# Redesigning a minibinder for a Lokiarchaeota PCI domain-containing protein

The target is a PCI domain-containing protein from a Candidatus Lokiarchaeota archaeon.

Target sequence: MVDNQIQAKVILFHRKMNTEQFVKELSSAQSFMAEEEYEKALEVLYNLREIEKKGDFDYSLTHKLYQLISNSESLLNQQKILGILKKFESQREKIAFDSLSKILKDENNFSLESGTIRREIEMLILRGKVNYKIQGDSLIL

Starting binder: REEIKRALFELYRKYPEVRSELSWFYFALDFVPDLPLEILKERVREEAERSGHEAFRELLRYFE

Backbone model:
Amino acid sequence: MVDNQIQAKVILFHRKMNTEQFVKELSSAQSFMAEEEYEKALEVLYNLREIEKKGDFDYSLTHKLYQLISNSESLLNQQKILGILKKFESQREKIAFDSLSKILKDENNFSLESGTIRREIEMLILRGKVNYKIQGDSLIL
Amino acid sequence: REEIKRALFELYRKYPEVRSELSWFYFALDFVPDLPLEILKERVREEAERSGHEAFRELLRYFE
């Protein structure tokens, strides 16, 4: 009986098909990121994460997946934070990160820990997207 | 720089409790490539002191 040969053929076919589709989905997520549609990118990437947990994918593909997840999450956070802060630039000179976290949660349904908000704003400053300054537990606009 | 990114990936998976903090450094390497590595190293040292987490001491080894 050729059951082992059939099984080996099925396993090889599944790996080739799964890997090929995995790469295609990664490319799709990268395209969403290039268009700044980070929520759409994350939908694709989170689905791939669940598949990666169940599969035996190449190290470089796993690395790329987690890189894109991490970067897309940060980009989405920065996009949302920047959009809200632009509204406050002319109205306030200073805001505590705890107050900003509460405003984002209560008024914008965007729940992030104040420490995370601080780190994302630090990155926006480093990227040259804003001219704000961080002083202690407060943001100077 | 690729060596640091690979280290970040390994630490990211090994220490899920500090993924948010590790992601900051990963993002910096990708989106602020002109940031001097000495400045990035200082930030890793500060995080190691602040958190006391072994991940950041492990990460420091790749800046030397």

All structures and binding effects described here are predicted by computation, not measured in a laboratory.

## Y12N and F27Y

What happens when the binder takes Y12N and F27Y together? The pair is predicted to diminish binding sharply, so the starting design remains the running best. Originally, Y12 rests on the target's Y66, while F27 lies among the target's N71, S74, L75, Q78, M123 and R127. The variant cannot be placed reliably, so its contacts cannot tell us which change matters.

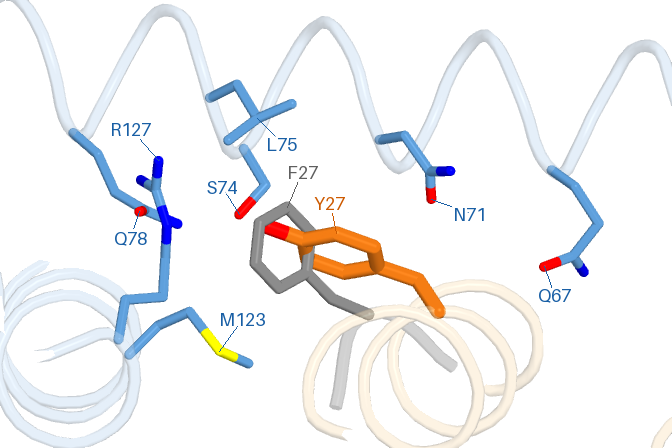
F27Y is shown near the target's N71, L75 and M123, with the old side chain gray, the new one orange and target residues blue. The close-ups each come from a single predicted structure, whose polar contacts are dashed; the text goes by what most predictions agree on, which may be fewer bonds.

## Y12S

How does the binder fare with Y12S alone? It is predicted to bind more weakly. Serine gives up the contact with the target's Y66 and only grazes Y59 and H63. The binder shifts, and its F9 leaves the target's T62 and Y66, suggesting that the large ring at position 12 helps seat the first helix.

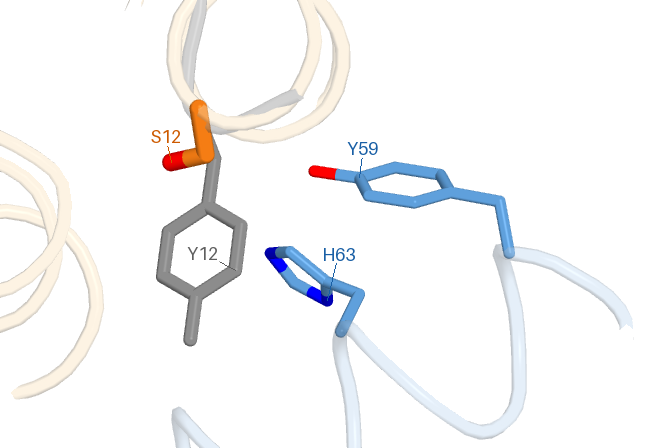
Y12S is shown with the target's Y59 and H63, the old binder laid onto the new pose.

## S20H

What does S20H do in the second helix? The change is computed to be unfavorable. Serine hydrogen-bonds to the target's R119, whereas histidine scarcely reaches it. The binder's E21 gains a salt bridge to R119, but its R50 also comes near that like charge. A small hydroxyl seems to fit better than a ring.

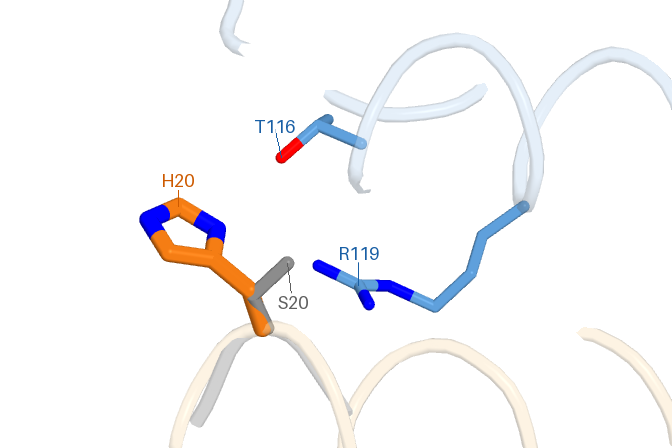
S20H is shown with the target's T116 and R119.

## F31Y

What comes of adding a hydroxyl with F31Y? It is predicted to boost binding, and this variant becomes the running best. Both rings lie against the target's N71 and L75, so the contacts do not explain the gain. Tyrosine may suit a partly polar surface while keeping the aromatic packing.

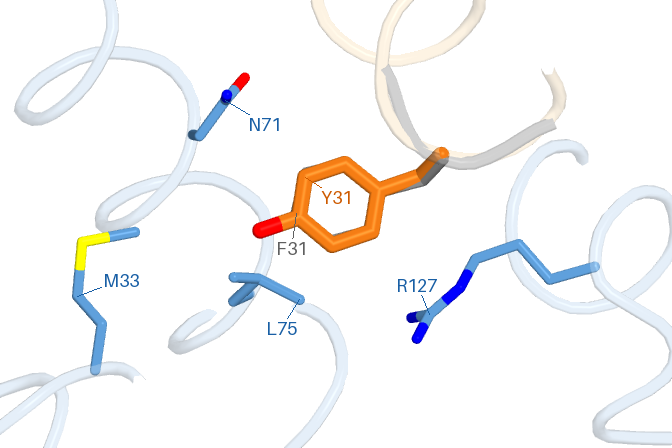
F31Y is shown with the target's M33, N71, L75 and R127.

## F9H and F27I

With Y31 in place, how do F9H and F27I fare? They are predicted to be strongly deleterious. In the first helix, F9 spans the target's Y59, T62, H63 and Y66; histidine keeps only H63, hydrogen-bonding to its backbone. Isoleucine at 27 retains the target's N71, S74 and M123 but loses L75, Q78 and R127. Either loss of coverage could be responsible.

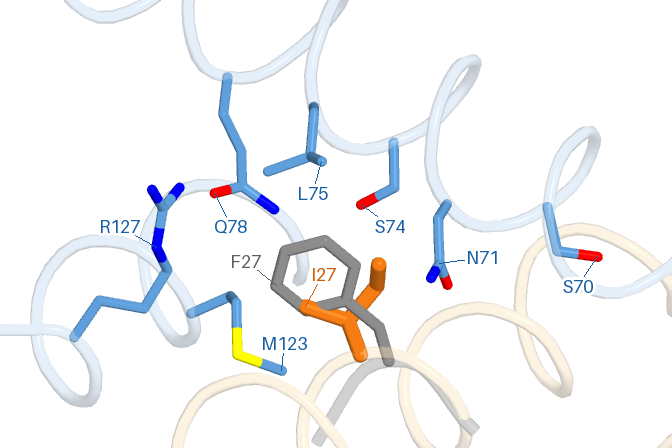
F27I is shown among target residues including N71, S74, L75 and M123.

## E10Q and Y26H

What follows from E10Q with Y26H? Binding is predicted to diminish. E10 packs and hydrogen-bonds with the target's Y59, but glutamine finds no lasting partner. Histidine at 26 stays on the target's Q67 while losing tyrosine's packing and hydrogen bond with H63, perhaps because it is shorter. The two effects cannot be separated.

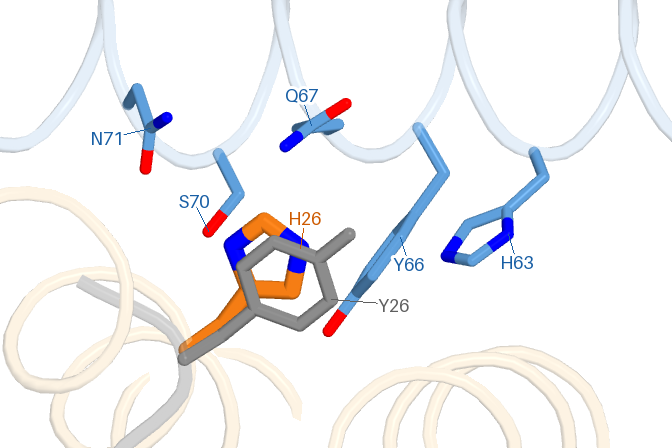
Y26H is shown with target residues including H63, Q67 and S70.

## E10M and F27Y

How does E10M combine with F27Y? The variant is predicted to bind far more weakly, and no dependable binding arrangement emerges. Methionine cannot reproduce glutamate's hydrogen bond to the target's Y59. Both variants carrying F27Y fare badly, hinting that its hydroxyl fits poorly near the target's L75 and M123, although neither tests it alone.

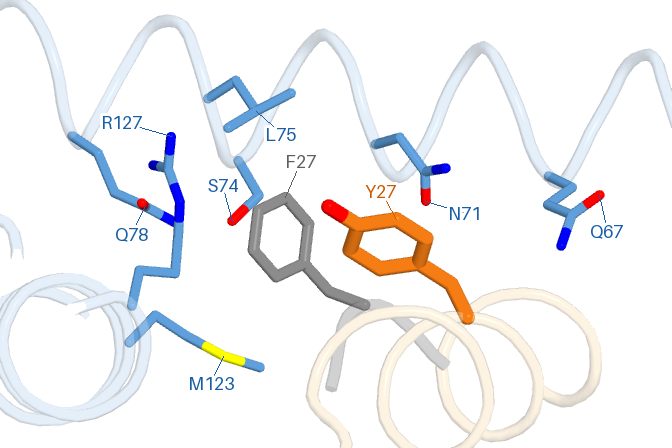
F27Y is shown among target residues including S74, L75, M123 and R127.

## R6S and E10F

What about R6S and E10F, both in the first helix? Together they are computed to be unfavorable. R6 only brushes the target's Y59 and H63, and serine brushes just H63. Phenylalanine at 10 trades the hydrogen bond and packing with Y59 for a glancing contact. That may contribute, but so may losing the arginine.

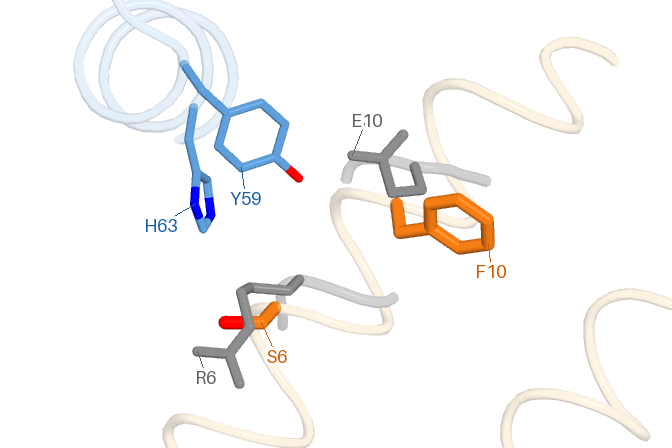
R6S and E10F are shown with the target's Y59 and H63.

## K5Y and F27M

Where do K5Y and F27M lead? The variant is predicted to bind more tightly, and both changes join Y31 in the running best. Tyrosine at 5 skims the target's H63, as lysine does, and also Q67. Methionine gives up the target's Q78 and R127 but holds N71, S74, L75 and M123; its flexible chain may reach L75 where branched isoleucine does not. The binder's S20 also gains a hydrogen bond to the target's T116. Neither change can take sole credit.

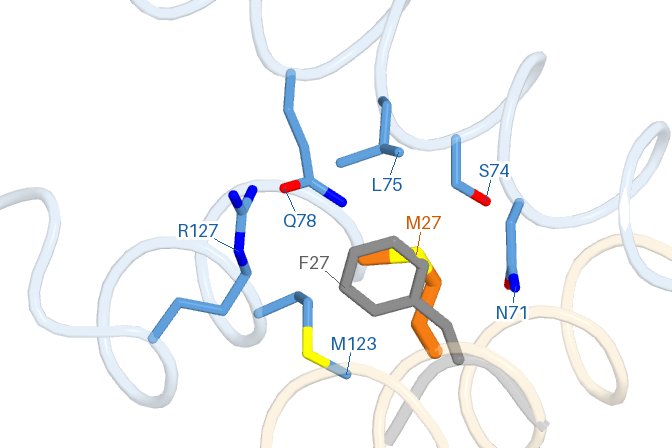
F27M is shown among target residues including N71, S74, L75 and M123.

## Y5G and F9H

What is the effect of Y5G with F9H? It is predicted to be highly deleterious. Glycine removes the ring near the target's H63 and Q67, and generally destabilizes helices. Histidine at 9 keeps the target's Y59, H63 and Y66 but loses T62, and the binder's Y26 loses its hydrogen bond to H63. Both variants with H9 suggest that this site prefers a larger, more hydrophobic ring, though each has a second change.

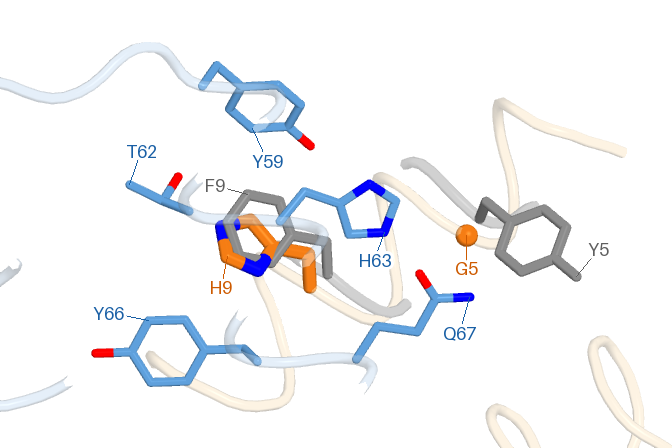
F9H and Y5G are shown with the target's Y59, T62, H63, Y66 and Q67.

## R6I and V32T

How do R6I and V32T affect binding? They are predicted to be neutral, and the running best stays. Isoleucine, like arginine, makes only light contact with the target's Y59 and H63. In the loop after the second helix, threonine has much the same shape as valine and keeps its contacts with the target's L126 and R127.

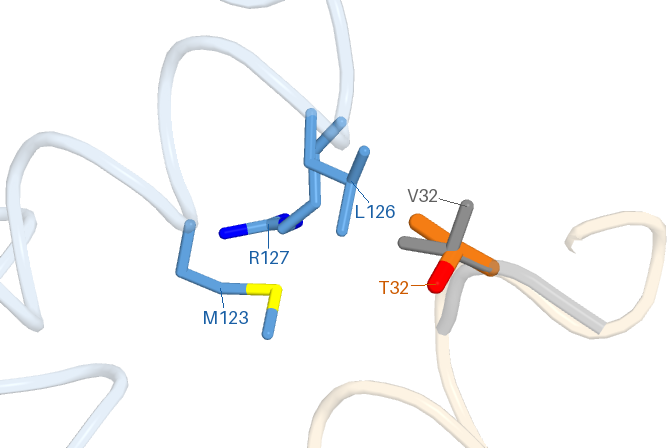
V32T is shown with the target's M123, L126 and R127.

## E21D and E47D

What if two glutamates are shortened, with E21D and E47D? The pair is predicted to diminish binding. Position 21 exchanges packing on the target's R119 for a backbone hydrogen bond, and position 47, in the third helix, goes from a faint contact to a salt bridge with R119. However, the binder's S20 loses its hydrogen bonds to the target's T116 and R119, which may outweigh the new charge pairing.

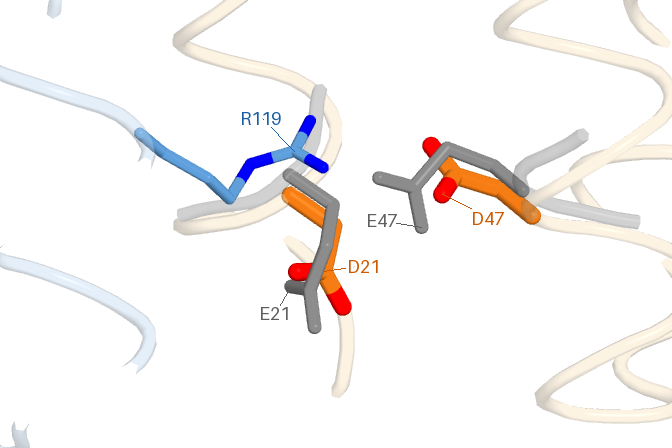
E21D and E47D are shown with the target's R119.

## F9Y and E21A

How does the binder respond to F9Y and E21A? The combination is predicted to be beneficial and is carried into the running best. Tyrosine keeps the packing on the target's Y59, T62, H63 and Y66 and adds a hydrogen bond to T62. Alanine still rests on the target's R119, so that contact needs no negative charge. The binder's R13 gains a salt bridge to the target's E52, while hydrogen bonds from S20 and W24 to the target's R119, and from Y26 to its H63, disappear. The new hydroxyl is a plausible contributor but is not tested alone.

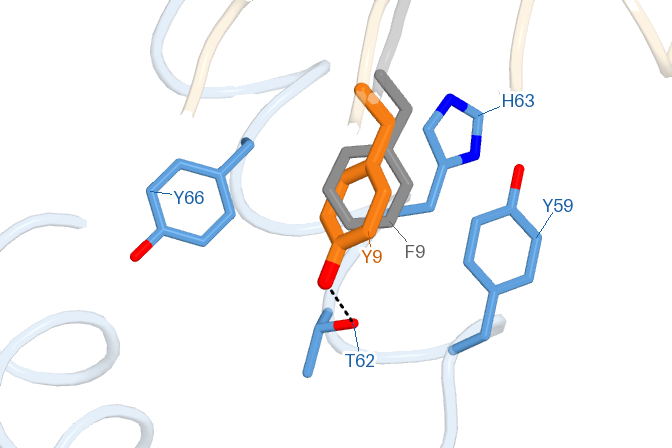
F9Y is shown with the target's Y59, T62, H63 and Y66.

## R6I and S20W

What results from pairing R6I with S20W? The variant is predicted to bind much more weakly. Isoleucine preserves arginine's packing on the target's Y59. Tryptophan spreads over the target's E73, N77, L112 and T116 but forfeits serine's hydrogen bond to T116. Since R6I appears in an earlier neutral variant and S20H is also unfavorable, bulk at 20 is the likelier cause, despite the broader contact.

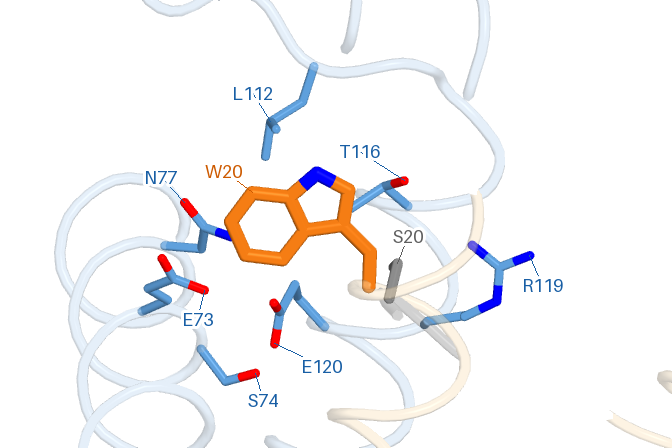
S20W is shown among target residues including E73, N77, L112 and T116.

## E10F and L11A

What do E10F and L11A do to the running best? They are predicted to leave binding about the same and are not kept. Neither position has a stable target contact before or after. E10 has already lost its hydrogen bond to the target's Y59 in this design, which may be why replacing it now costs little.

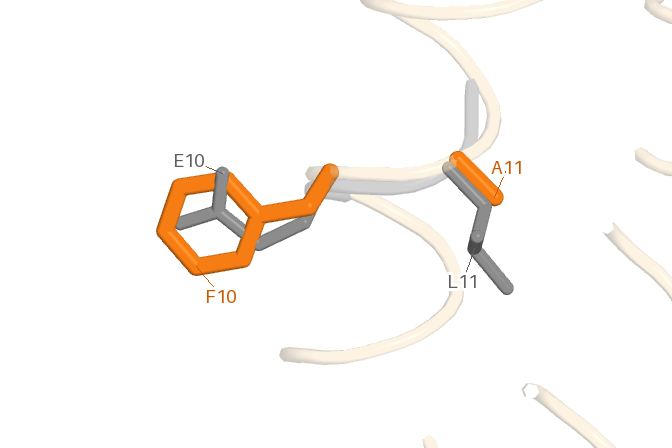
E10F and L11A are shown, with no target residue close enough to draw.

## Y31Q and R43N

How do Y31Q and R43N play out? They are computed to be very unfavorable. Y31 covers the target's N71, L75 and R127, whereas glutamine keeps only R127. In the third helix, asparagine replaces a like-charge approach to the target's R119 with a hydrogen bond, but gives up arginine's salt bridge to the target's E122. Losing the ring, the salt bridge or both could explain the drop.

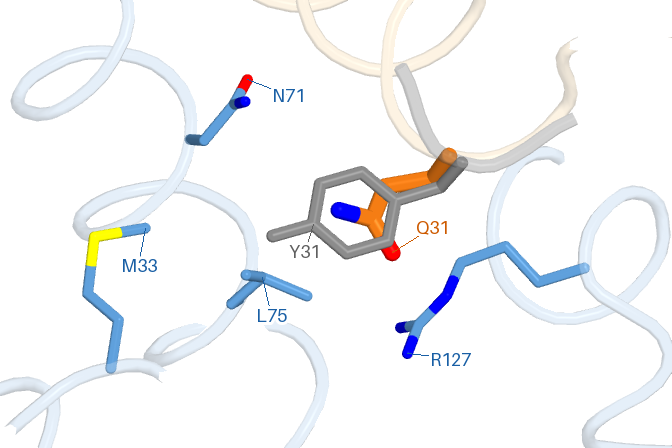
Y31Q is shown with the target's M33, N71, L75 and R127.

## The resulting design

The best design overall carries K5Y, F9Y, E21A, F27M and F31Y. It is predicted to bind far more tightly than the start, with a confidently modelled interface.

Its sequence: REEIYRALYELYRKYPEVRSALSWFYMALDYVPDLPLEILKERVREEAERSGHEAFRELLRYFE

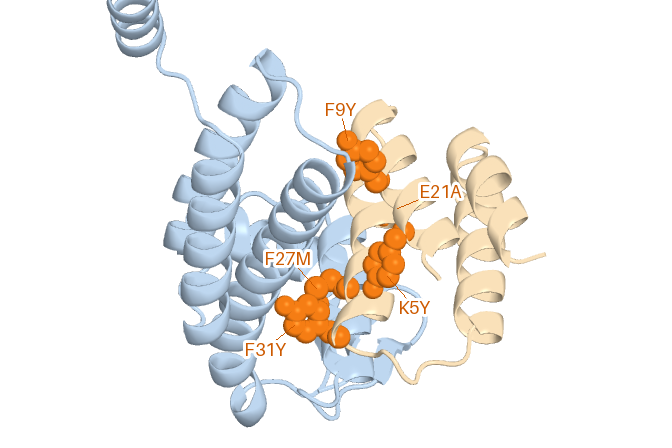
The final complex is shown with the target pale blue, the binder pale orange and side chains that differ from the start as orange spheres.

## What this target wants from a binder

In the binder's first helix, the predictions favor large aromatic residues: tyrosine at 9, covering the target's Y59, H63 and Y66 and hydrogen-bonding to T62, and tyrosine at 12 against Y66. The best design also sets Y5 on the target's H63 and pairs R13 with its E52.

In the second helix, they favor a flexible hydrophobic methionine at 27 against the target's L75 and M123, tyrosine at 31 over N71 and L75, and a small serine at 20 beside T116. Tyrosine at 26 lies on the target's H63 and Q67, and alanine suffices at 21. The binder's W24 packs on the target's R119, M123 and L126, while S23 and D30 hydrogen-bond to its S70, Q67 and N71, though these binder positions are never varied.

The predictions argue against small residues at 12 and bulky ones at 20. Less certainly, because the changes come in pairs, they disfavor glycine at 5, histidine at 9 or 26, tyrosine or isoleucine at 27, and glutamine at 31. Positions 6, 10, 11 and 32 tolerate some changes, depending on the surrounding design. Broader contact or a new salt bridge does not by itself ensure tighter predicted binding.